An antibody approaching this site on a YCII-related domain-containing protein faces a mixed chemical problem: arginines and acidic side chains lie among leucines and valines, on helices and a nearby loop. Charges need partners, while the nonpolar patches between them need covering.

The target sequence: MYYALFYDYVPGILERRGPFRPGHLDLVRAHHERGELLMAGAWGEPVDGALFIFKADGPETIEAFVESDPYVKNGLVVAHRIRQWNVVTGGGEQ

The starting antibody Fv: VH: QVQLQESGPGLVKPSETLSLTCSISGVSMSGYYWSWIRQSPGKGLEWIGYIFSSGTAYYNPSLKSRLTISVDTSKNQFSLKITSVTAADTAVYYCASYTDSTYDAFQYWGQGTPVTVSS VL: EIVLTQSPATLSVSPGGRASLSCRASQSVMNLLSWYQQKPGQAPRLVIYGASNRATDISPRFSGSRSGTDFNLTISRMQSGDFAVYFCQQSFSEPITFGQGTKLEIK

Computed backbone of the complex, before any changes:
Amino acid sequence: MYYALFYDYVPGILERRGPFRPGHLDLVRAHHERGELLMAGAWGEPVDGALFIFKADGPETIEAFVESDPYVKNGLVVAHRIRQWNVVTGGGEQ
Amino acid sequence: QVQLQESGPGLVKPSETLSLTCSISGVSMSGYYWSWIRQSPGKGLEWIGYIFSSGTAYYNPSLKSRLTISVDTSKNQFSLKITSVTAADTAVYYCASYTDSTYDAFQYWGQGTPVTVSS
Amino acid sequence: EIVLTQSPATLSVSPGGRASLSCRASQSVMNLLSWYQQKPGQAPRLVIYGASNRATDISPRFSGSRSGTDFNLTISRMQSGDFAVYFCQQSFSEPITFGQGTKLEIK
């Protein structure tokens, strides 16, 4: 199953994330190395959000990521959404 | 469109303070990492630090005790000071900037200004 | 701090040829690696960002790739303007660090 995780960031995220960025990127790397997190990136100009694409058996893997994320734990993420994503092309499962 | 230009003295005496200014045109300062990078034959390209338009600055730990980076948004400028300079601080100094939209890659560079530390 | 090791130190390529430049990170930097071109007397110019994305106005002859901690810059159909020094740079962890450079020269 594919899932999309959306973050909405606080204003000024680029300078506010500094102390927490190492832990956040380590979490991203660990989930990627386990094959759970396929893609992660930010958007906006200035940056105001991010998208994370997971492959998992259920939303629990993504919920654990959110709970462990230093950005979430330290109030940098205003809101998040987890959406099951029905992929019609790409994904690499074939 | 976006232009960065370094200015300051090209010769600085040992133990004195190196002081440079970067003038910015074509963009508002908010939303960018305003950065100093230097290049020398001995150490290649070395990141010095960056500053945000808010005045929050981050420094390379190897130089941190001697560094001050400052911003003046009313002049669209940011500056670098390195105290107690030695010959090891002789380099070409660049101001540069990036946003997260380029994966923290330096898209904009000044032309560079050579600084020599010599008596 | 993260060390970026570039190889070779110098690479000689005939015009029209293909160059492949290597950058190895001392630990994972994910896709937070960029490549710069620098010609004598000029500032570095961004060529590739995010491991594989071409910067604005960069020819499709330039491509970047990643395998784990190994990154490559490939230049096909070399033109006279492509002979320069190339640097890689990581932004995964502060301090931001650069490789020592690969000089790409005419054979």

All structures and binding effects here are computed, and none has been measured. Residues are numbered sequentially along each chain. Those marked HC (heavy chain) or LC (light chain) belong to the antibody, and unmarked ones to the target. Each variant is compared with the parent sequence, the best design so far.

HC Asp104→Glu moves predicted binding upward. This CDR-H3 carboxylate forms salt bridges with Arg17 and Arg21 before and after the edit, while HC Asp100 loses its contact with Leu14. The extra methylene may ease the reach to the arginines, though the contacts show no clear reason for the gain. The edit enters the parent sequence.

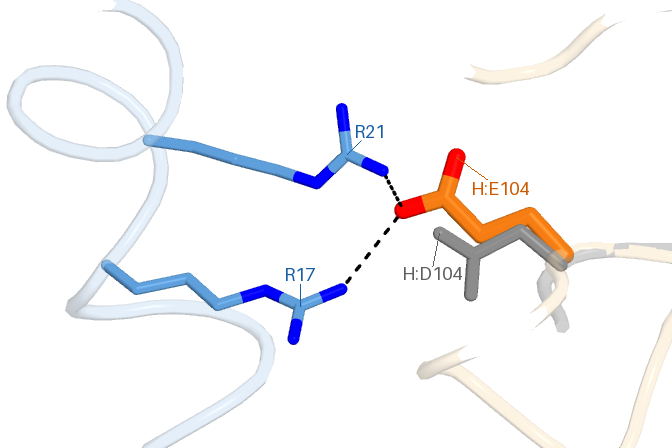
HC Asp104→Glu beside Arg17 and Arg21, with the old side chain gray, the new one orange and target residues blue. Only one of the repeated predictions is pictured each time, with dashes for its possible hydrogen bonds; some don't hold up in repeat predictions, and the text doesn't count them.

HC Phe52→Asp/HC Ser54→Asp is predicted to bind far more weakly than the parent sequence. In CDR-H2, the phenylalanine lies against Leu14 and Glu15, and the serine hydrogen-bonds to Glu15. The variant cannot be placed reliably on the target. Lost packing and repulsion from Glu15 are both plausible causes, and the pair is dropped.

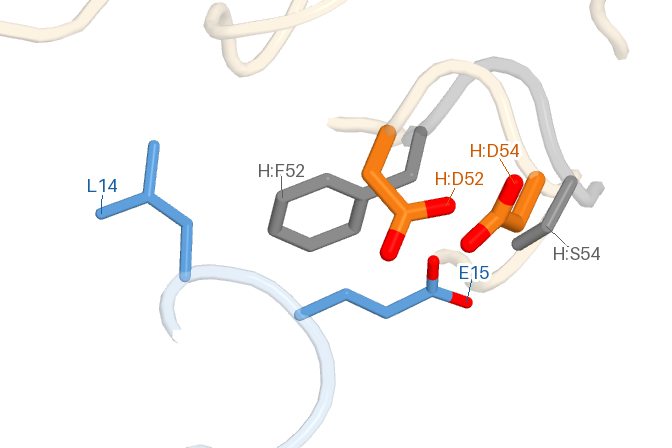
HC Phe52→Asp/HC Ser54→Asp near Leu14 and Glu15, overlaid on the parent's pose.

Introduced alone, HC Phe52→His produces a large loss in predicted binding. Again, no dependable binding mode emerges. Histidine keeps a flat ring but is smaller and more polar, which suggests that Leu14 and the aliphatic stem of Glu15 need a hydrophobic partner. HC Phe52 stays.

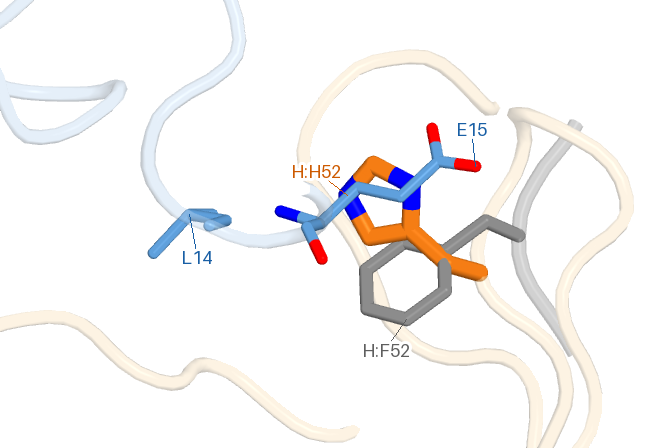
HC Phe52→His near Leu14 and Glu15, overlaid on the parent's pose.

With LC Ser93→Tyr, predicted binding goes down. The CDR-L3 serine only grazes Arg21, whereas tyrosine rests on Asp26 and hydrogen-bonds to Asp26 and Arg29. Among other shifts, however, LC Ser91 loses its backbone hydrogen bond to Arg21, and LC Met30 trades Val28 for His32. The bulky ring may disturb more than it adds, and the serine is kept.

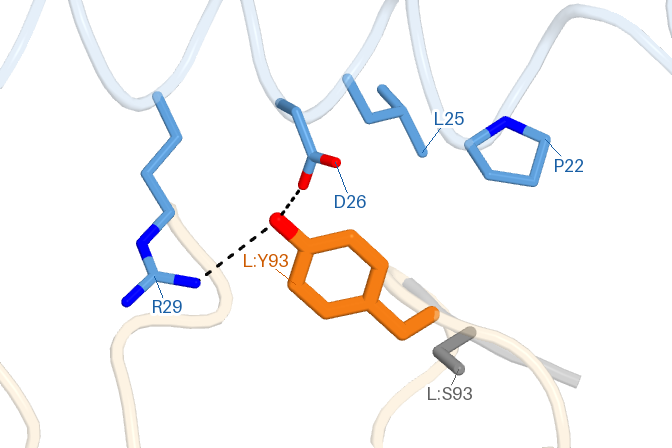
LC Ser93→Tyr with Pro22, Leu25, Asp26 and Arg29.

Against the parent sequence, LC Gln27→Glu is stronger in predicted binding. The CDR-L1 glutamine scarcely reaches Arg29, but glutamate, with nearly the same shape and a negative charge, forms a salt bridge with it. The backbone of LC Ser28 also gains a hydrogen bond to that arginine. This edit is carried forward.

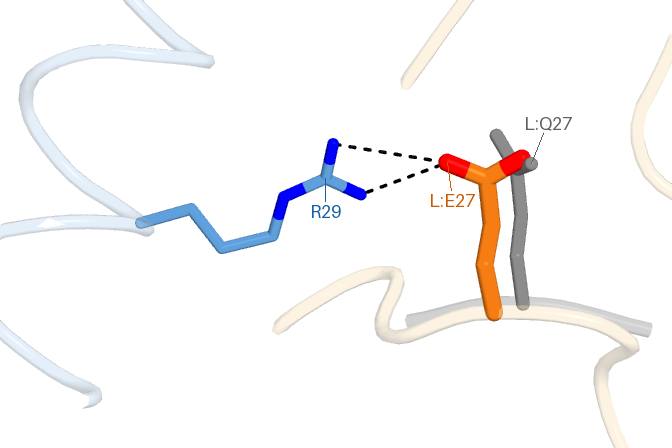
LC Gln27→Glu beside Arg29.

LC Ser28→Thr/LC Ser91→Gly produces a steep fall in predicted binding. The original serines hydrogen-bond through their backbones, LC Ser28 to Arg29 and LC Ser91 to Arg21, and the variant has no trustworthy pose. A branched threonine or flexible glycine could unsettle those backbones, but their effects cannot be separated. Both serines stay.

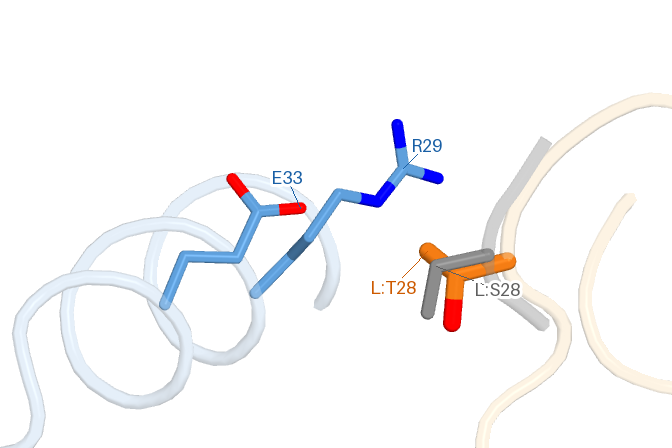
LC Ser28→Thr with Arg29 and Glu33.

For LC Phe92→Leu, the predicted direction is sharply downward. Like the CDR-L3 phenylalanine, leucine contacts Leu25 and Arg29 and makes a backbone hydrogen bond to Arg21, so the contacts do not explain the loss. A broad aromatic face may simply cover this part of the helix better. The edit is discarded.

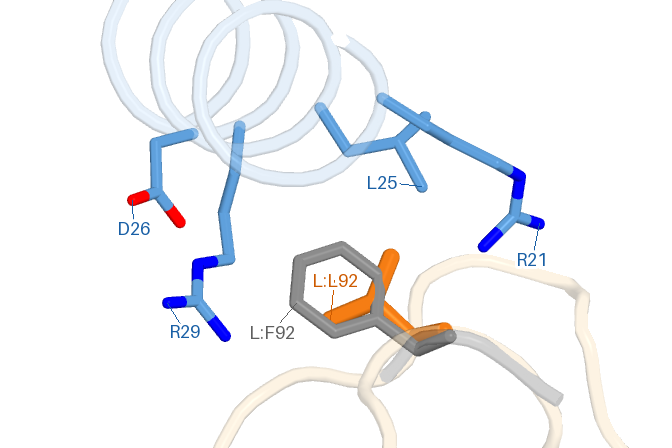
LC Phe92→Leu among Arg21, Leu25, Asp26 and Arg29.

HC Thr56→Val/LC Ser28→Tyr is much weaker than the parent sequence in predicted binding. Valine lacks the hydroxyl with which the CDR-H2 threonine hydrogen-bonds to Glu15, and it makes no lasting contact. The tyrosine still leans on Arg29, but the backbone hydrogen bond there disappears. Either loss could be responsible, and neither edit is retained.

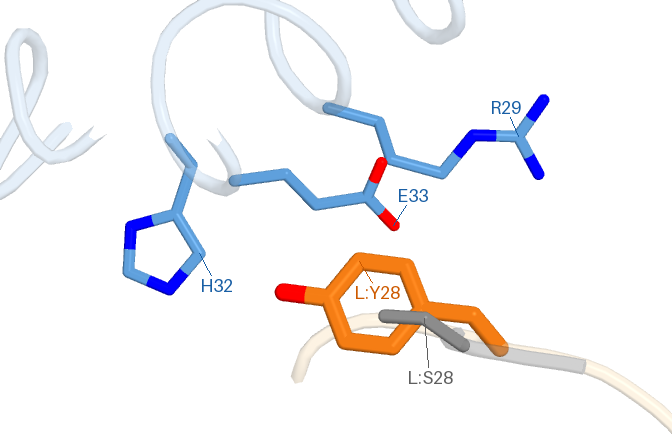
LC Ser28→Tyr with Arg29, His32 and Glu33.

Placed in the parent sequence, LC Leu32→Val causes a large predicted loss of binding. This CDR-L1 leucine only brushes Arg21 and Leu25, and the shorter valine holds no steady contact. LC Met30 also shifts from Val28 to His32, and HC Thr56 loses its hydrogen bond to Glu15. The leucine, which stays, may support the fit of the wider interface.

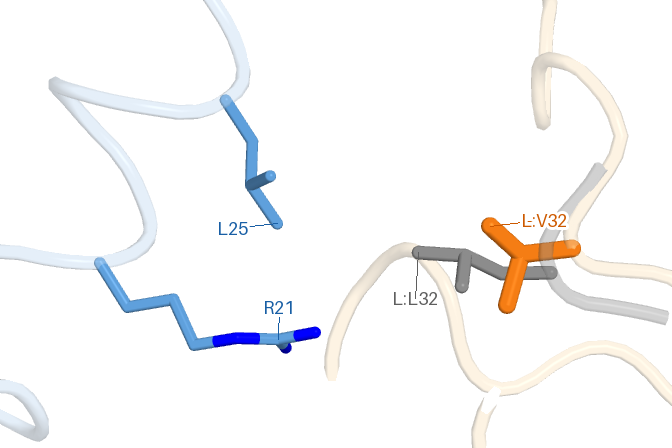
LC Leu32→Val near Arg21 and Leu25.

HC Tyr32→Arg/HC Glu104→Asp sends predicted binding upward. The CDR-H1 tyrosine just touches Leu14, and its replacement has no persistent target contact. The restored aspartate keeps the salt bridge to Arg21 but gives up Arg17, and hydrogen bonds from HC Tyr33 to Arg17 and LC Phe92 to Arg21 also go.

In exchange, HC Ser101 settles against Val47 and hydrogen-bonds to Glu45 and the Val47 backbone. The gain may come from this repositioning of CDR-H3, although neither edit can be credited alone. Both enter the parent sequence.

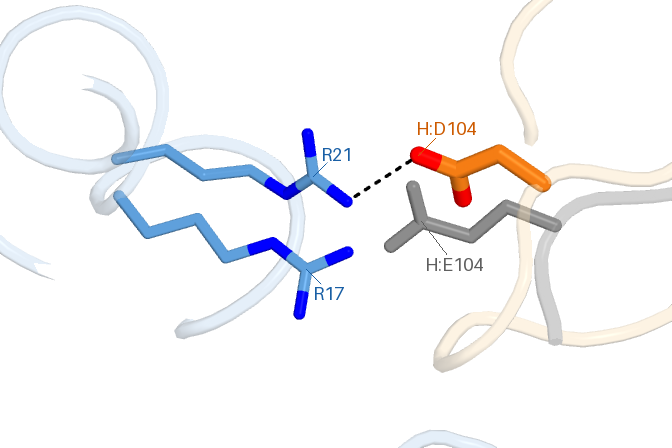
HC Glu104→Asp beside Arg17 and Arg21.

Compared with this new parent sequence, LC Met30→Phe is predicted to bind far more weakly. The CDR-L1 methionine fits against Val28 and Arg29, while the variant finds no reliable pose. A rigid ring probably cannot follow the helix surface as a flexible chain does, and methionine is retained.

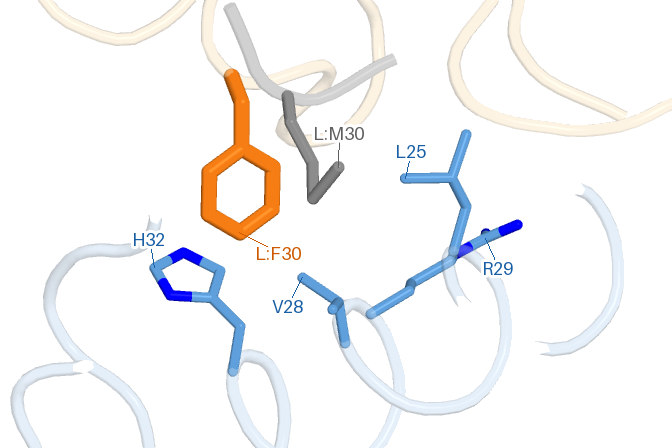
LC Met30→Phe among Leu25, Val28, Arg29 and His32.

HC Ser101→Leu produces a loss in predicted binding. The CDR-H3 serine touches Leu14 and Val47 and hydrogen-bonds to Arg17, Glu45 and the Val47 backbone. Leucine packs against Leu14, Arg17, Ala42 and Val47 but makes none of those hydrogen bonds. The added nonpolar contact apparently fails to compensate, so serine stays.

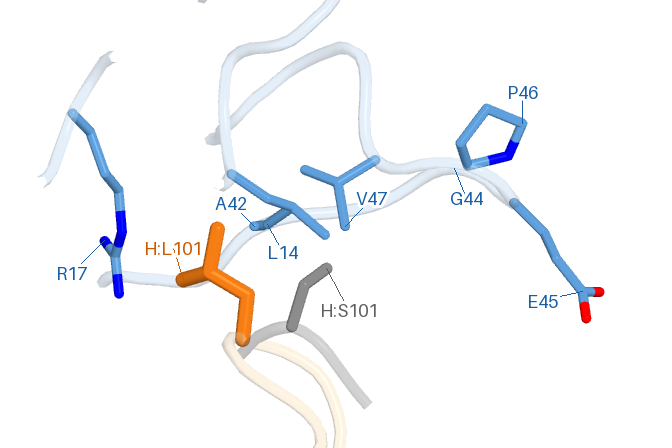
HC Ser101→Leu with Leu14, Arg17, Ala42, Glu45 and Val47.

With HC Ser101→Glu, predicted binding drops steeply. Glutamate loses the serine's hydrogen bonds and makes only glancing contact with Leu14 and Val47, while HC Tyr58 comes away from Gly18. A carboxylate near Glu45 is probably unwelcome, and it lacks leucine's compensating packing. This edit is also dropped.

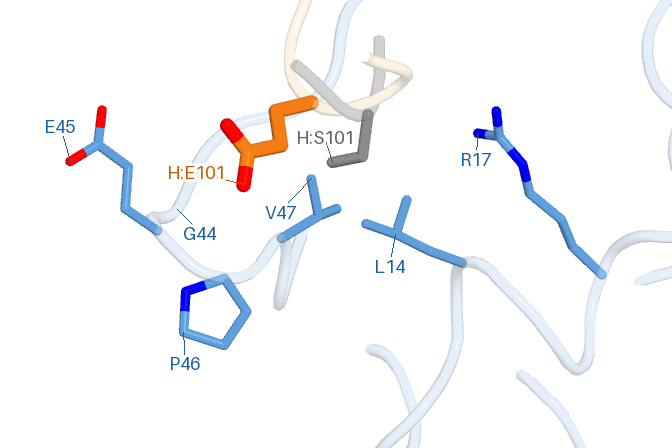
HC Ser101→Glu with Leu14, Arg17, Glu45 and Val47.

HC Tyr33→Ile/LC Met30→Glu is far weaker than the parent sequence in predicted binding. The CDR-H1 tyrosine covers Leu14 and hydrogen-bonds to its backbone, and isoleucine does neither. Glutamate leaves Val28 and hardly meets Arg29 or His32. HC Ser101 loses part of its network too. The damage cannot be assigned to either edit, and both are discarded.

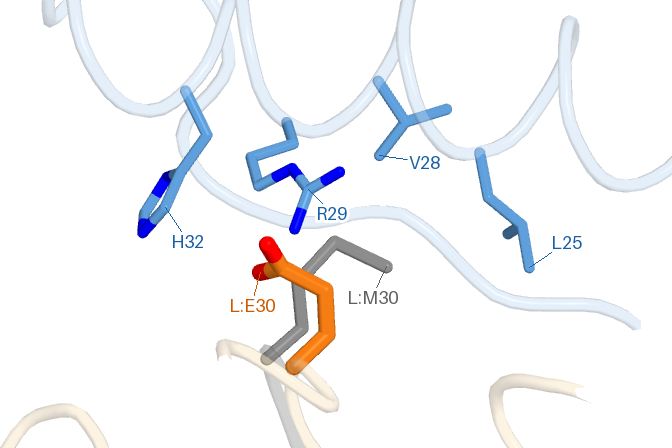
LC Met30→Glu among Leu25, Val28, Arg29 and His32.

Reverting with LC Glu27→Gln produces a predicted loss of binding. The salt bridge to Arg29 becomes a hydrogen bond from a neutral amide, and HC Ser101 loses its packing against Val47. This mirrors the forward edit and supports the value of the negative charge, which is kept.

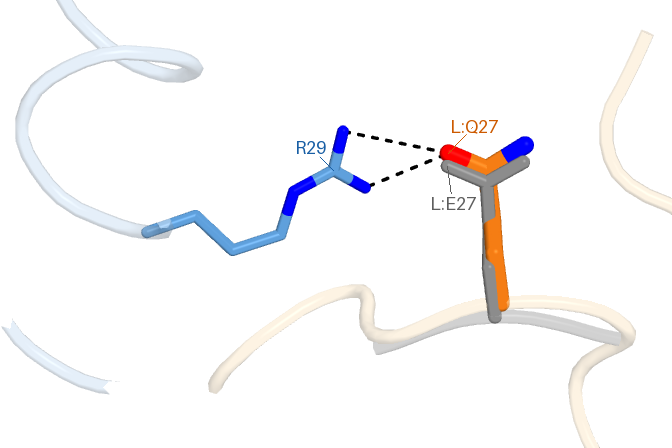
LC Glu27→Gln beside Arg29.

Tested in the current parent sequence, LC Phe92→Leu takes predicted binding sharply downward. Both side chains contact Leu25 and Arg29, so again the contacts offer no explanation. The same result in different backgrounds suggests that the ring itself matters, and phenylalanine stays.

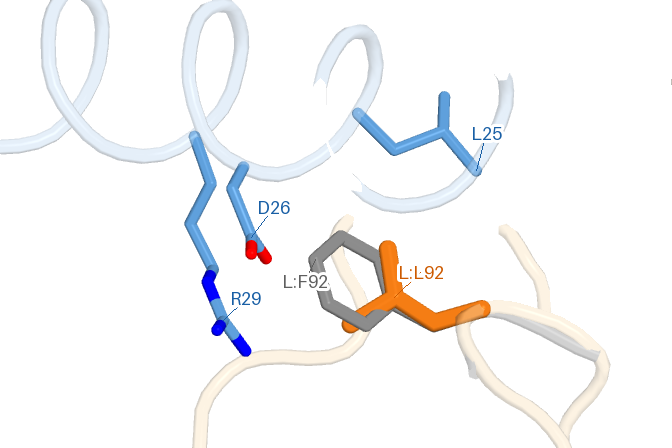
LC Phe92→Leu with Leu25, Asp26 and Arg29.

The best design overall differs from the start by HC Tyr32→Arg/LC Gln27→Glu, with HC position 104 back at aspartate. It is predicted to bind far better than the starting antibody, and its interface is modelled with confidence.

Its sequence: VH: QVQLQESGPGLVKPSETLSLTCSISGVSMSGRYWSWIRQSPGKGLEWIGYIFSSGTAYYNPSLKSRLTISVDTSKNQFSLKITSVTAADTAVYYCASYTDSTYDAFQYWGQGTPVTVSS VL: EIVLTQSPATLSVSPGGRASLSCRASESVMNLLSWYQQKPGQAPRLVIYGASNRATDISPRFSGSRSGTDFNLTISRMQSGDFAVYFCQQSFSEPITFGQGTKLEIK

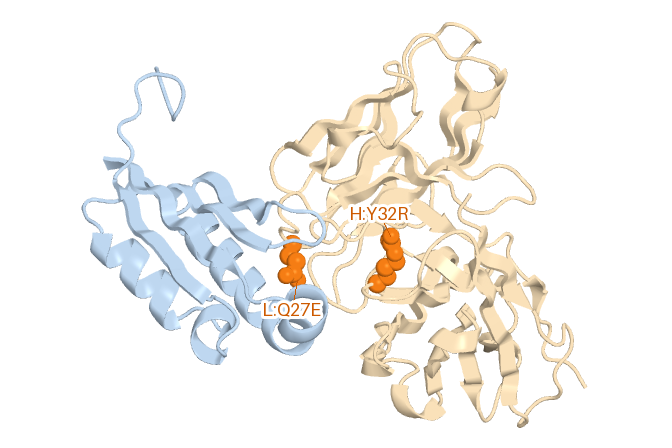
The final complex, with the target pale blue, the antibody pale orange and side chains that differ from the start as orange spheres.

The predictions favor acidic side chains facing the target's arginines: glutamate at LC 27 for Arg29, and a carboxylate at HC 104 for Arg21, whose best length may depend on its surroundings. They favor phenylalanine at HC 52 against Leu14 and at LC 92 against Leu25, flexible methionine at LC 30 against Val28, and a supporting leucine at LC 32. HC 101 suits a small, hydrogen-bonding serine beside Glu45 and Val47.

HC Tyr33 at Leu14, the hydroxyls of HC Ser54 and HC Thr56 at Glu15, and the backbones of LC Ser28 and LC Ser91 also look worth preserving, though each was edited only as part of a pair. The predictions discourage acids near Glu15 or Glu45, smaller replacements for the interface rings, and added bulk that trades away established hydrogen bonds.